# Nanobody designs against a DUF5348 domain-containing protein

The starting design was a 121-residue nanobody (VHH) that sat with its CDR1 loop along a strand of the target, a DUF5348 domain-containing protein. All structures and effects described here were predicted by a model, and none was tested experimentally.

Target sequence: MVNIYRGTLVLNELGRYEIDGTSIYFTSGDQIEYLVNKVWKISRVEHNGEDYYLVADPGLKMLGLTARARI

Starting design: EVQLVESGGGLVQPGGSLRLSCAASGRISVGAVIGWFRQAPGKGRELVASIRLNGGRTYYPDSVEGRFTISRDNAKRMVYLQMNSLRAEDTAVYYCAARDGDPYSTEWAYWGQGTQVTVSS

Predicted starting complex, target first:
Amino acid sequence: MVNIYRGTLVLNELGRYEIDGTSIYFTSGDQIEYLVNKVWKISRVEHNGEDYYLVADPGLKMLGLTARARI
Amino acid sequence: EVQLVESGGGLVQPGGSLRLSCAASGRISVGAVIGWFRQAPGKGRELVASIRLNGGRTYYPDSVEGRFTISRDNAKRMVYLQMNSLRAEDTAVYYCAARDGDPYSTEWAYWGQGTQVTVSS
């Protein structure tokens, strides 16, 4: 059974982007789905030495995006 | 951070079966991997099974392949190790451990306290 967690990305106290209210976070190598202009996109999350970024949209700030995880 | 609690260890005869459970609570990454390790007296810790929570892909070393089966129930935040055809050399403390899915780090950062499995006549 696949569970869907959806919400706004916030920075948690471990320095990772977390779906707010869920205890589910993203780190290097993780797959993420996120909403841009009302369209769901998919990317791998990676770290560049200063912050996490989306490989498919490396200039897009992750903080505040609507995101989801299927696990 | 994730917290892990093992249960289900005990004394079993050779050829017997035992099912271990690992309850996970707290923060977990999307790509987390849960593993079972064992440590016999005087030996290092040995990975005996792992499962990626996202997608359920598993790994077993040759020493247990075909005898041990790892599974997960993500809704209950549980991971199980079914151990069949147990042998004396399977006697060890069994630990549940976790890491995130970061391909640049293979460090198992979170560990339970362990559960004893003894295979003896």

Residues are numbered sequentially along each chain, without an antibody numbering scheme. In CDR1, the backbone of Ile28 hydrogen-bonded to the backbone of target Ser23 and Tyr25, and that of Val30 to Tyr25, much as neighbouring strands pair in a sheet. Binder Arg27 formed a salt bridge with target Glu18, Ser29 lay against target Tyr25, and the Gly31 backbone bonded to target Asp30. To either side, binder Asn54 and Asn74 met target Ile71, while CDR3 residues Asp100 and Pro103 rested on target Thr27 and Gly29.

Each design was made from, and compared with, the best one so far, called the reference.

## Asn54Asp

The read on Asn54Asp was a probable gain in affinity. This CDR2 residue leaned on target Ile71 both before and after, so the contacts did not explain the gain. A negative charge may have suited the neighbourhood of target Arg70, although no salt bridge appeared. The change was carried forward.

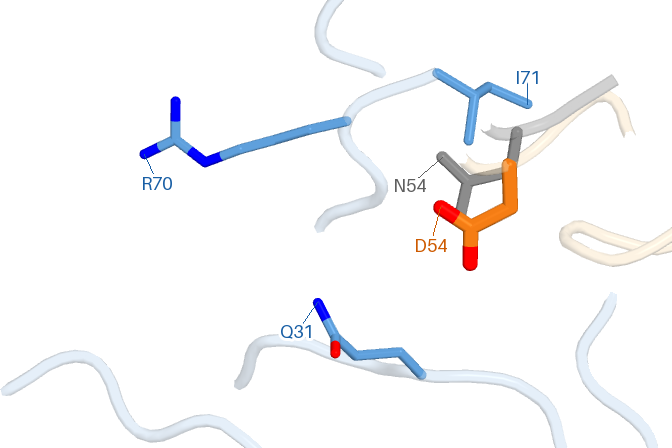
Asn54Asp near target Gln31, Arg70 and Ile71, with the old side chain in gray, the new one in orange and target residues in blue. Each close-up shows one of several predicted models, with close polar atoms joined by dashes; the text counts only contacts that most of the models share.

## Gly26Phe

The Gly26Phe variant showed poorer predicted binding. Gly26, at the start of CDR1, had only grazed target Ser23, and with phenylalanine the model could not place the binder reliably. Glycine allows backbone angles that other residues resist, which the loop may have needed. Gly26 stayed.

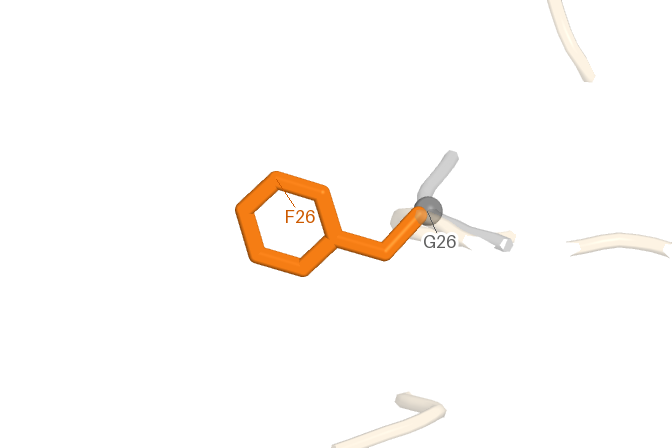
Gly26Phe, with no target residue close enough to be drawn.

## Ser29Arg

The model suggested that Ser29Arg hindered recognition of the target. Serine had touched target Tyr25, whereas arginine also reached Thr27 and formed a salt bridge with Asp30. Binder Val30 gained contact with target Ile24, but Gly31 lost its bond to Asp30, Asp54 left Ile71 and Asp100 left Thr27. These losses apparently outweighed the new charge pair, and the reference kept Ser29.

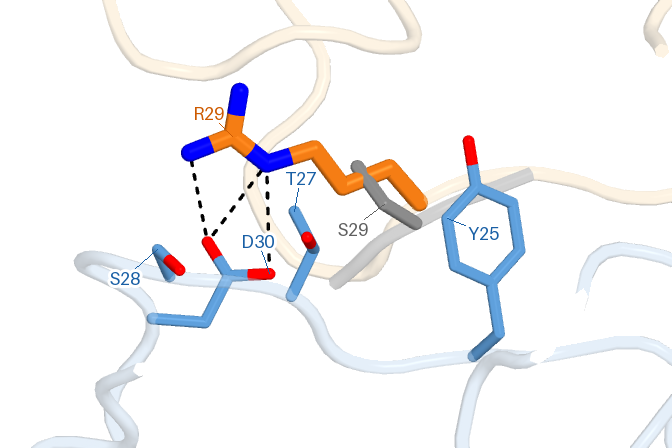
Ser29Arg with target Tyr25, Thr27, Ser28 and Asp30.

## Gly31Ser

For Gly31Ser, computed binding was weaker than that of the reference. Serine hydrogen-bonded to target Asp30, as the glycine backbone had done. Binder Val30 picked up target Ile24, while Asp54 came away from target Ile71. Even a small side chain here seemed to shift how the binder sat, and the change was dropped.

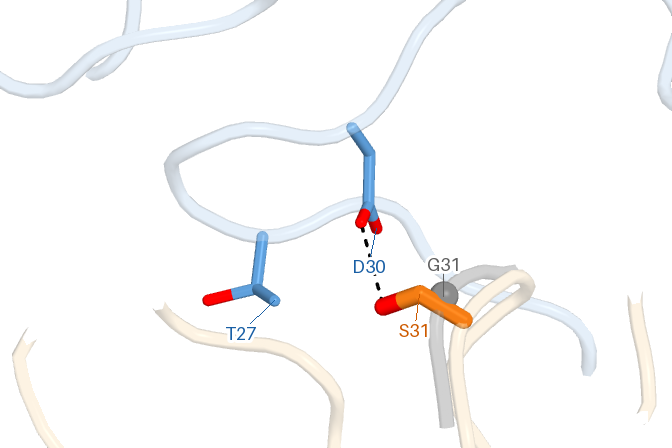
Gly31Ser beside target Thr27 and Asp30.

## Asp54Trp

Asp54Trp probably brought a loss in affinity, as modelled. The large indole spread from target Ile71 onto Gln31 and Arg70. Covering those polar residues while giving up the negative charge may have cost more than the added surface returned. Asp54 was retained.

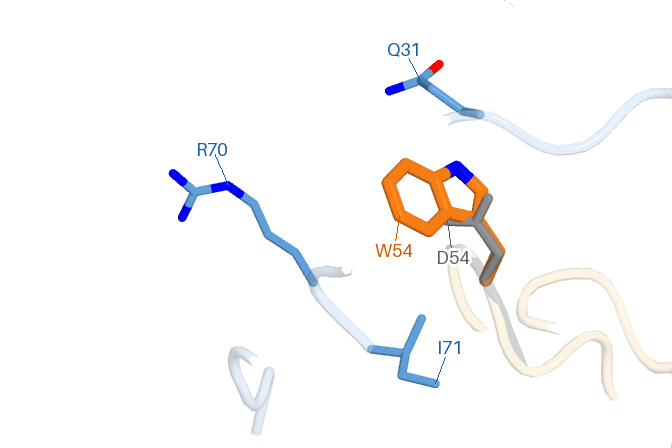
Asp54Trp with target Gln31, Arg70 and Ile71.

## Arg52Lys

The Arg52Lys variant showed essentially unchanged predicted binding. Neither side chain at this CDR2 position made a lasting contact with the target, and the swap preserved the positive charge. The reference kept Arg52.

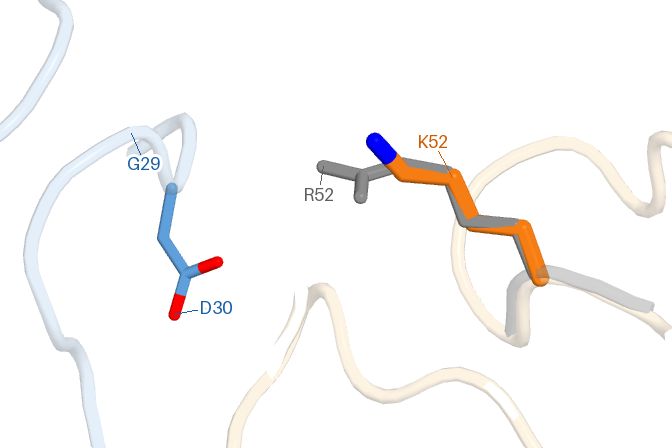
Arg52Lys with target Gly29 and Asp30.

## Ser29Thr

According to the model, Ser29Thr impaired recognition of the target. Serine had rested on target Tyr25, but the threonine design had no dependable binding position. Threonine branches right beside the backbone, and its methyl group may have fitted poorly in this closely paired stretch. The change was not kept.

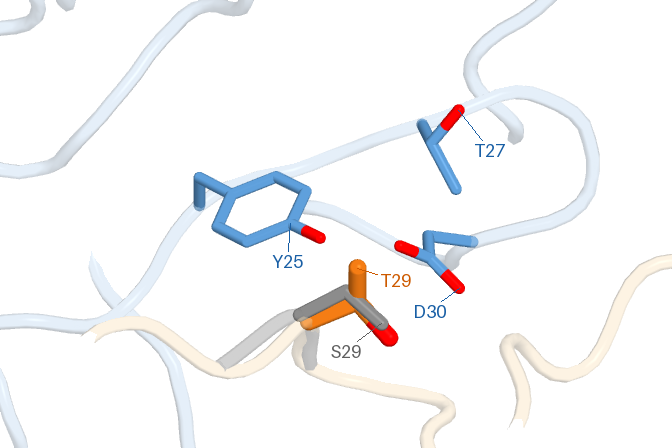
Ser29Thr with target Tyr25, Thr27 and Asp30.

## Gly31Asp

Binding of the Gly31Asp variant was predicted to be far weaker than that of the reference. The glycine backbone had bonded to target Asp30, and with aspartate no convincing complex emerged. The change added both bulk and a like charge near Asp30, either of which could have interfered. It was discarded.

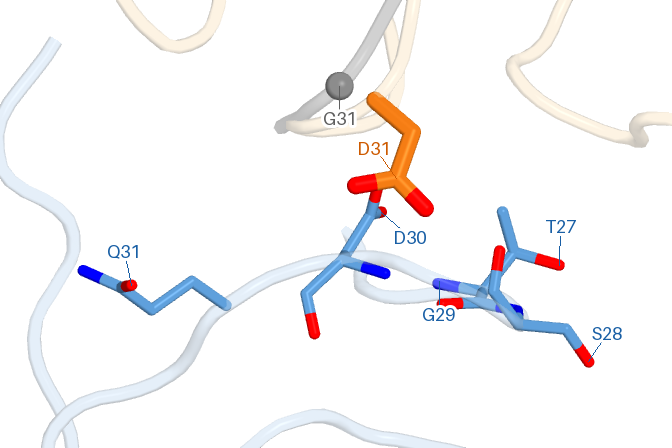
Gly31Asp laid onto the earlier design's pose, with target Thr27, Ser28, Gly29, Asp30 and Gln31.

## Gly31Asn

The prediction for Gly31Asn was a large loss in affinity. Where glycine had bonded to target Asp30, asparagine again left the binder's position uncertain. Since asparagine is neutral, repulsion could not be the whole explanation. The serine, aspartate and asparagine results together suggested a need for glycine's small size or flexibility, and Gly31 stayed.

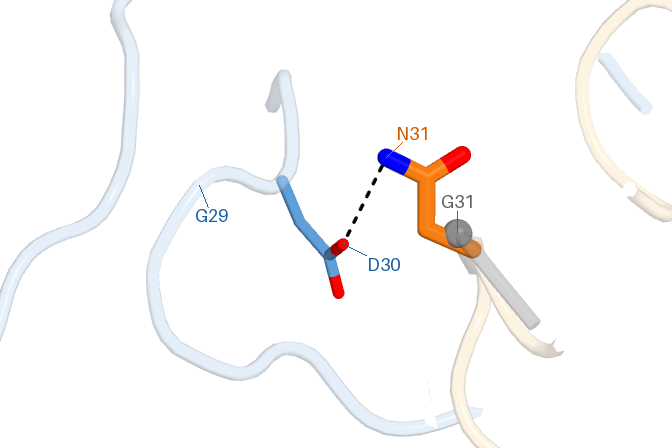
Gly31Asn near target Gly29 and Asp30.

## Arg27Lys and Asp100Ser

The variant with Arg27Lys and Asp100Ser showed better predicted binding. In the reference, Arg27 had formed salt bridges with target Glu13 and Glu18 and touched Asn12, Leu14, Ser23 and Tyr25. Lysine kept only the Glu18 bridge and the Tyr25 contact.

In CDR3, Ser100 gave up aspartate's contact with target Thr27, but its neighbours engaged. The Gly101 backbone bonded to target Arg16 and Thr27, and Asp102 formed a salt bridge with Arg16. Meanwhile, binder Asn74 lost a backbone bond to target Tyr5, and Pro103 left target Ser28. This design alone could not separate the two changes, and both were carried forward.

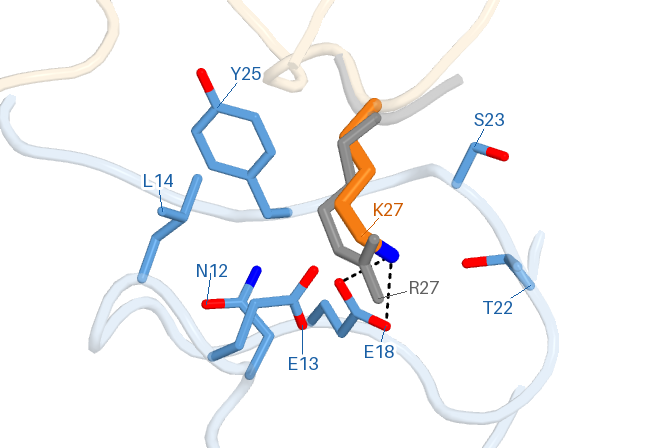
Arg27Lys with target Asn12, Glu13, Leu14, Glu18, Thr22, Ser23 and Tyr25.

## Ile28Leu

The model indicated that Ile28Leu made little difference to recognition of the target. Both residues bonded backbone to backbone with target Ser23 and Tyr25, a pairing that a similarly sized hydrophobic side chain could evidently support. Ile28 remained.

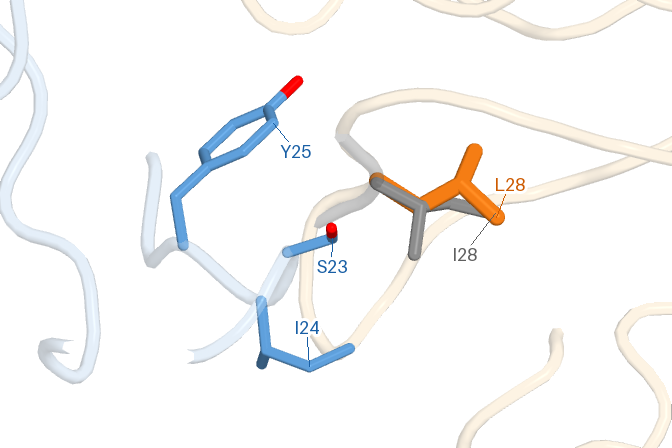
Ile28Leu along target Ser23, Ile24 and Tyr25.

## Lys27Arg

With Lys27Arg, computed binding was on par with that of the reference. Arginine kept lysine's contacts with target Glu18 and Tyr25, added a salt bridge to Glu13 and touched Ser23, without clear benefit. Because this design undid Arg27Lys while keeping Ser100, it pointed to Asp100Ser as the main source of the earlier gain. Lys27 stayed.

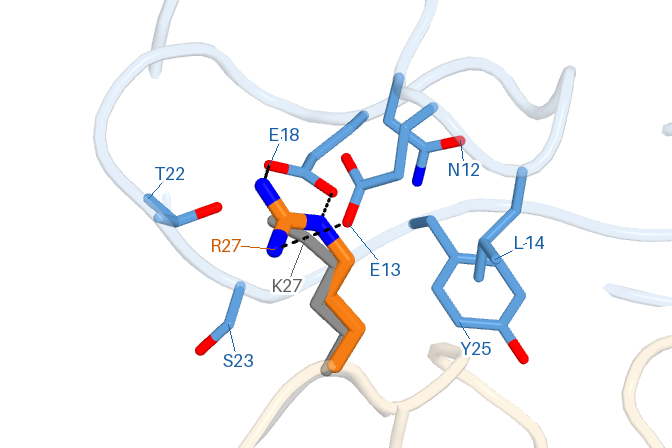
Lys27Arg with target Asn12, Glu13, Leu14, Glu18, Thr22, Ser23 and Tyr25.

## Ser29Arg alongside Lys27 and Ser100

On this reference, the read on Ser29Arg was a large gain in predicted affinity. As before, arginine extended serine's contact with target Tyr25 to Thr27 and a salt bridge with Asp30. Binder Lys27 gained a salt bridge to target Glu13 and contact with Leu14, and Val30 met target Ile24. Gly31 lost its bond to Asp30, and Gly101 its bonds to Arg16 and Thr27.

The same change had been unfavourable alongside Arg27 and Asp100. One possibility was that Asp100, which also lay against target Thr27, had competed with the arginine for space, although position 27 differed too. Arg29 was carried forward.

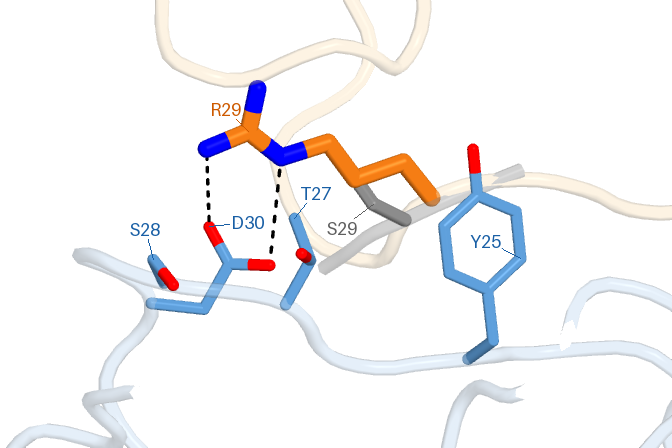
Ser29Arg with target Tyr25, Thr27, Ser28 and Asp30.

## Leu53Ile

The Leu53Ile variant showed improved binding in the prediction. Either residue at this CDR2 position only brushed target Ile71, but binder Ile28 now settled against target Ile24. The effect was therefore probably indirect, with the branched side chain perhaps supporting CDR1 in a better position. This design became the reference.

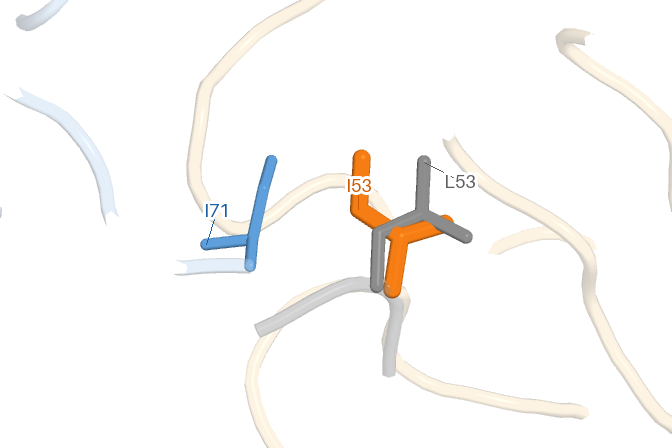
Leu53Ile near target Ile71.

## Ile53Ala

The model suggested that Ile53Ala severely hindered recognition of the target. Alanine, like isoleucine, had only marginal contact with target Ile71. However, binder Ile28 lost target Ile24, and both Val30 and Asp54 lost Ile71. This fitted the idea that hydrophobic bulk at position 53 braced the residues that did the binding. Ile53 was retained.

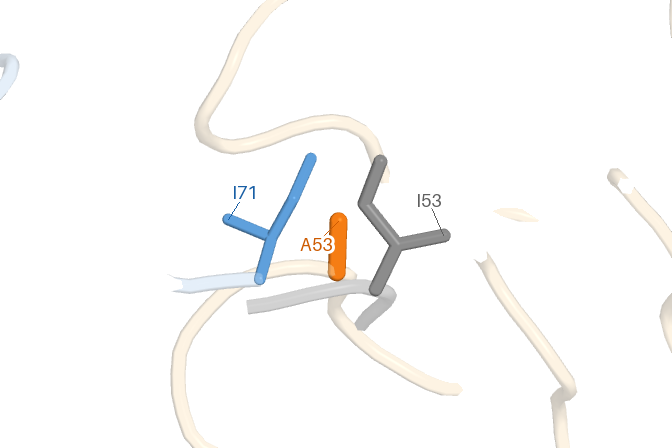
Ile53Ala near target Ile71.

## Lys27Arg and Arg29Glu

With Lys27Arg and Arg29Glu together, predicted binding was far weaker than that of the reference. Lys27 had paired with target Glu13 and Glu18, and Arg29 with target Asp30, while also bonding to the Ser28 backbone. The new design could not be positioned with any certainty. A glutamate facing Asp30 was the likelier cause, since Lys27Arg had been tolerated earlier, but neither change was tried alone on this reference. Both were dropped.

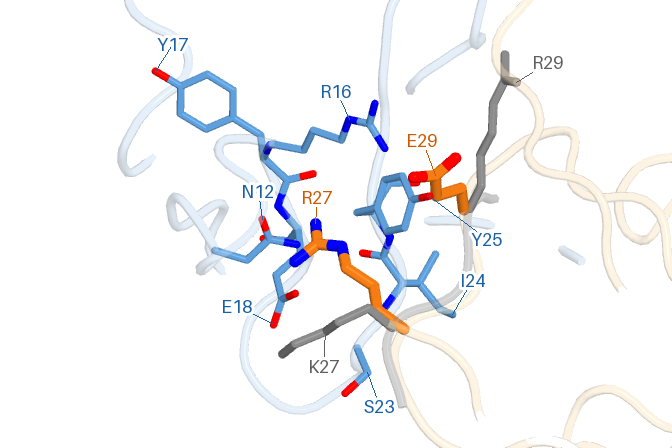
Lys27Arg and Arg29Glu laid onto the earlier design's pose, with target Asn12, Arg16, Tyr17, Glu18, Ser23, Ile24 and Tyr25.

## Asp54Tyr

Asp54Tyr came out as a large loss in modelled affinity. Tyrosine added target Arg70 to aspartate's contact with Ile71, and binder Arg72 bonded to the backbone of target Met1. At the same time, binder Ile28 lost target Ile24 and Val30 lost Ile71. As with tryptophan, an aromatic ring seemed ill-suited here, perhaps levering CDR1 away from its hydrophobic contacts. Asp54 stayed.

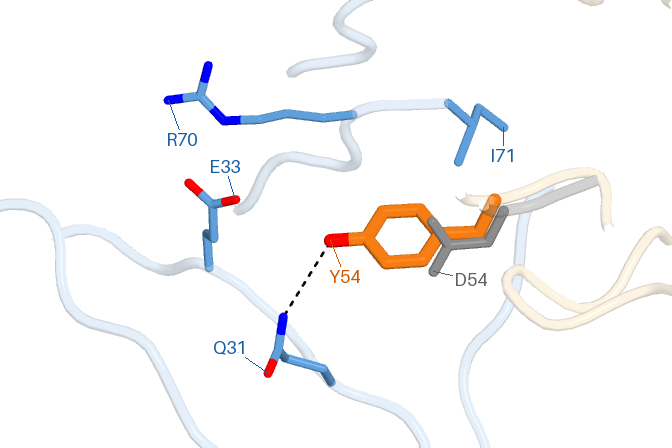
Asp54Tyr with target Gln31, Glu33, Arg70 and Ile71.

## Ile28Gly

The Ile28Gly variant showed much poorer predicted binding. Isoleucine had paired with the backbone of target Ser23 and Tyr25 and lain against Ile24, whereas glycine gave no trustworthy arrangement. Glycine can make the same backbone bonds, so the side chain that leucine had adequately replaced probably served to hold this stretch in shape. The change was discarded.

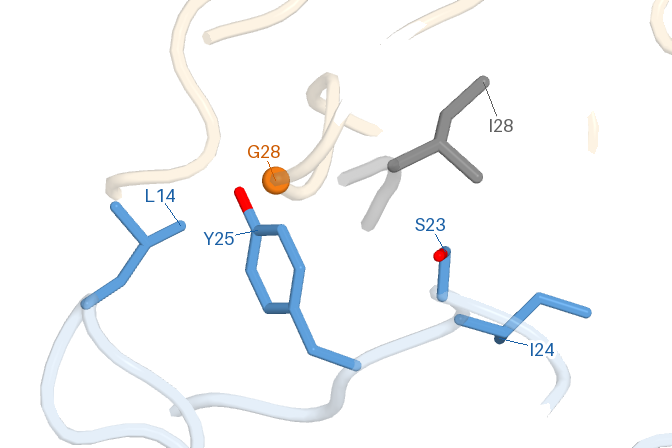
Ile28Gly laid onto the earlier design's pose, with target Leu14, Ser23, Ile24 and Tyr25.

## Lys27Thr and Ile28Tyr

In the model, Lys27Thr with Ile28Tyr greatly impaired recognition of the target. Threonine hydrogen-bonded to target Glu18 and the Ser23 backbone, but lacked lysine's salt bridges to Glu13 and Glu18 and its contacts with Leu14 and Tyr25. Tyr28 preserved the backbone pairing but not the contact with target Ile24, and binder Glu1 left target Tyr25. Either change could have been responsible, and neither was kept.

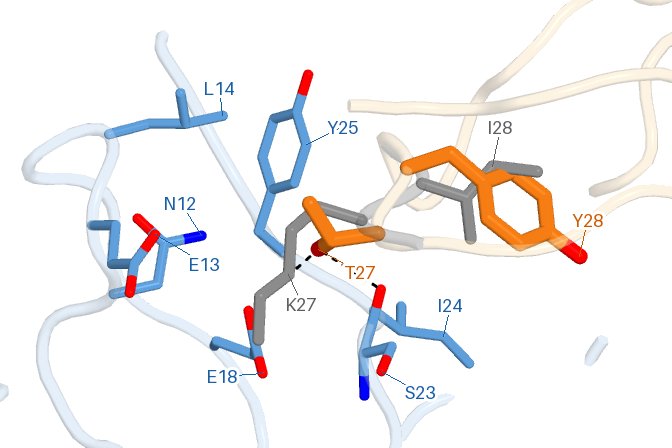
Lys27Thr and Ile28Tyr with target Asn12, Glu13, Leu14, Glu18, Ser23, Ile24 and Tyr25.

## The resulting design

The best design overall carried Arg27Lys, Ser29Arg, Leu53Ile, Asn54Asp and Asp100Ser. It was predicted to bind far better than the starting design, and its interface was modelled with confidence.

Final design: EVQLVESGGGLVQPGGSLRLSCAASGKIRVGAVIGWFRQAPGKGRELVASIRIDGGRTYYPDSVEGRFTISRDNAKRMVYLQMNSLRAEDTAVYYCAARSGDPYSTEWAYWGQGTQVTVSS

Around the CDR1 core, framework Glu1 met target Leu14 and Tyr25, Asn74 and Ala75 bonded to target Tyr5, and Arg77 bonded to the backbone of target Thr22. In CDR3, Pro103 rested on target Thr27 and Ser28.

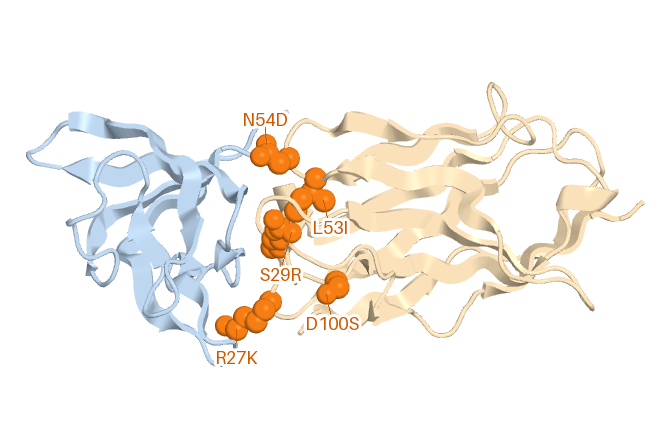
The whole final complex, with the target in pale blue, the binder in pale orange and side chains that differ from the start as orange spheres.

## What the predictions favoured

The predictions favoured a binder whose residues 28 and 30 paired with the target backbone at Ser23 and Tyr25, with hydrophobic side chains against target Ile24, Phe26 and Ile71. Isoleucine or leucine served at position 28, beside valine at 30. Positive charges flanked this pairing: lysine or arginine at 27 faced target Glu13 and Glu18, and arginine at 29 faced Asp30, though it helped only once Lys27 and Ser100 were present. The supporting positions favoured glycine at 26 and 31, isoleucine at 53, aspartate at 54 and probably serine at 100.

The changes to avoid, on these predictions, were added side chains at 26 or 31, loss of bulk at 28 or 53, threonine at 29 and aromatic rings at 54. Designs that removed a flanking positive charge also fared badly, although each carried a second change. Extra contacts at one position were a poor guide when they came with losses elsewhere on the interface.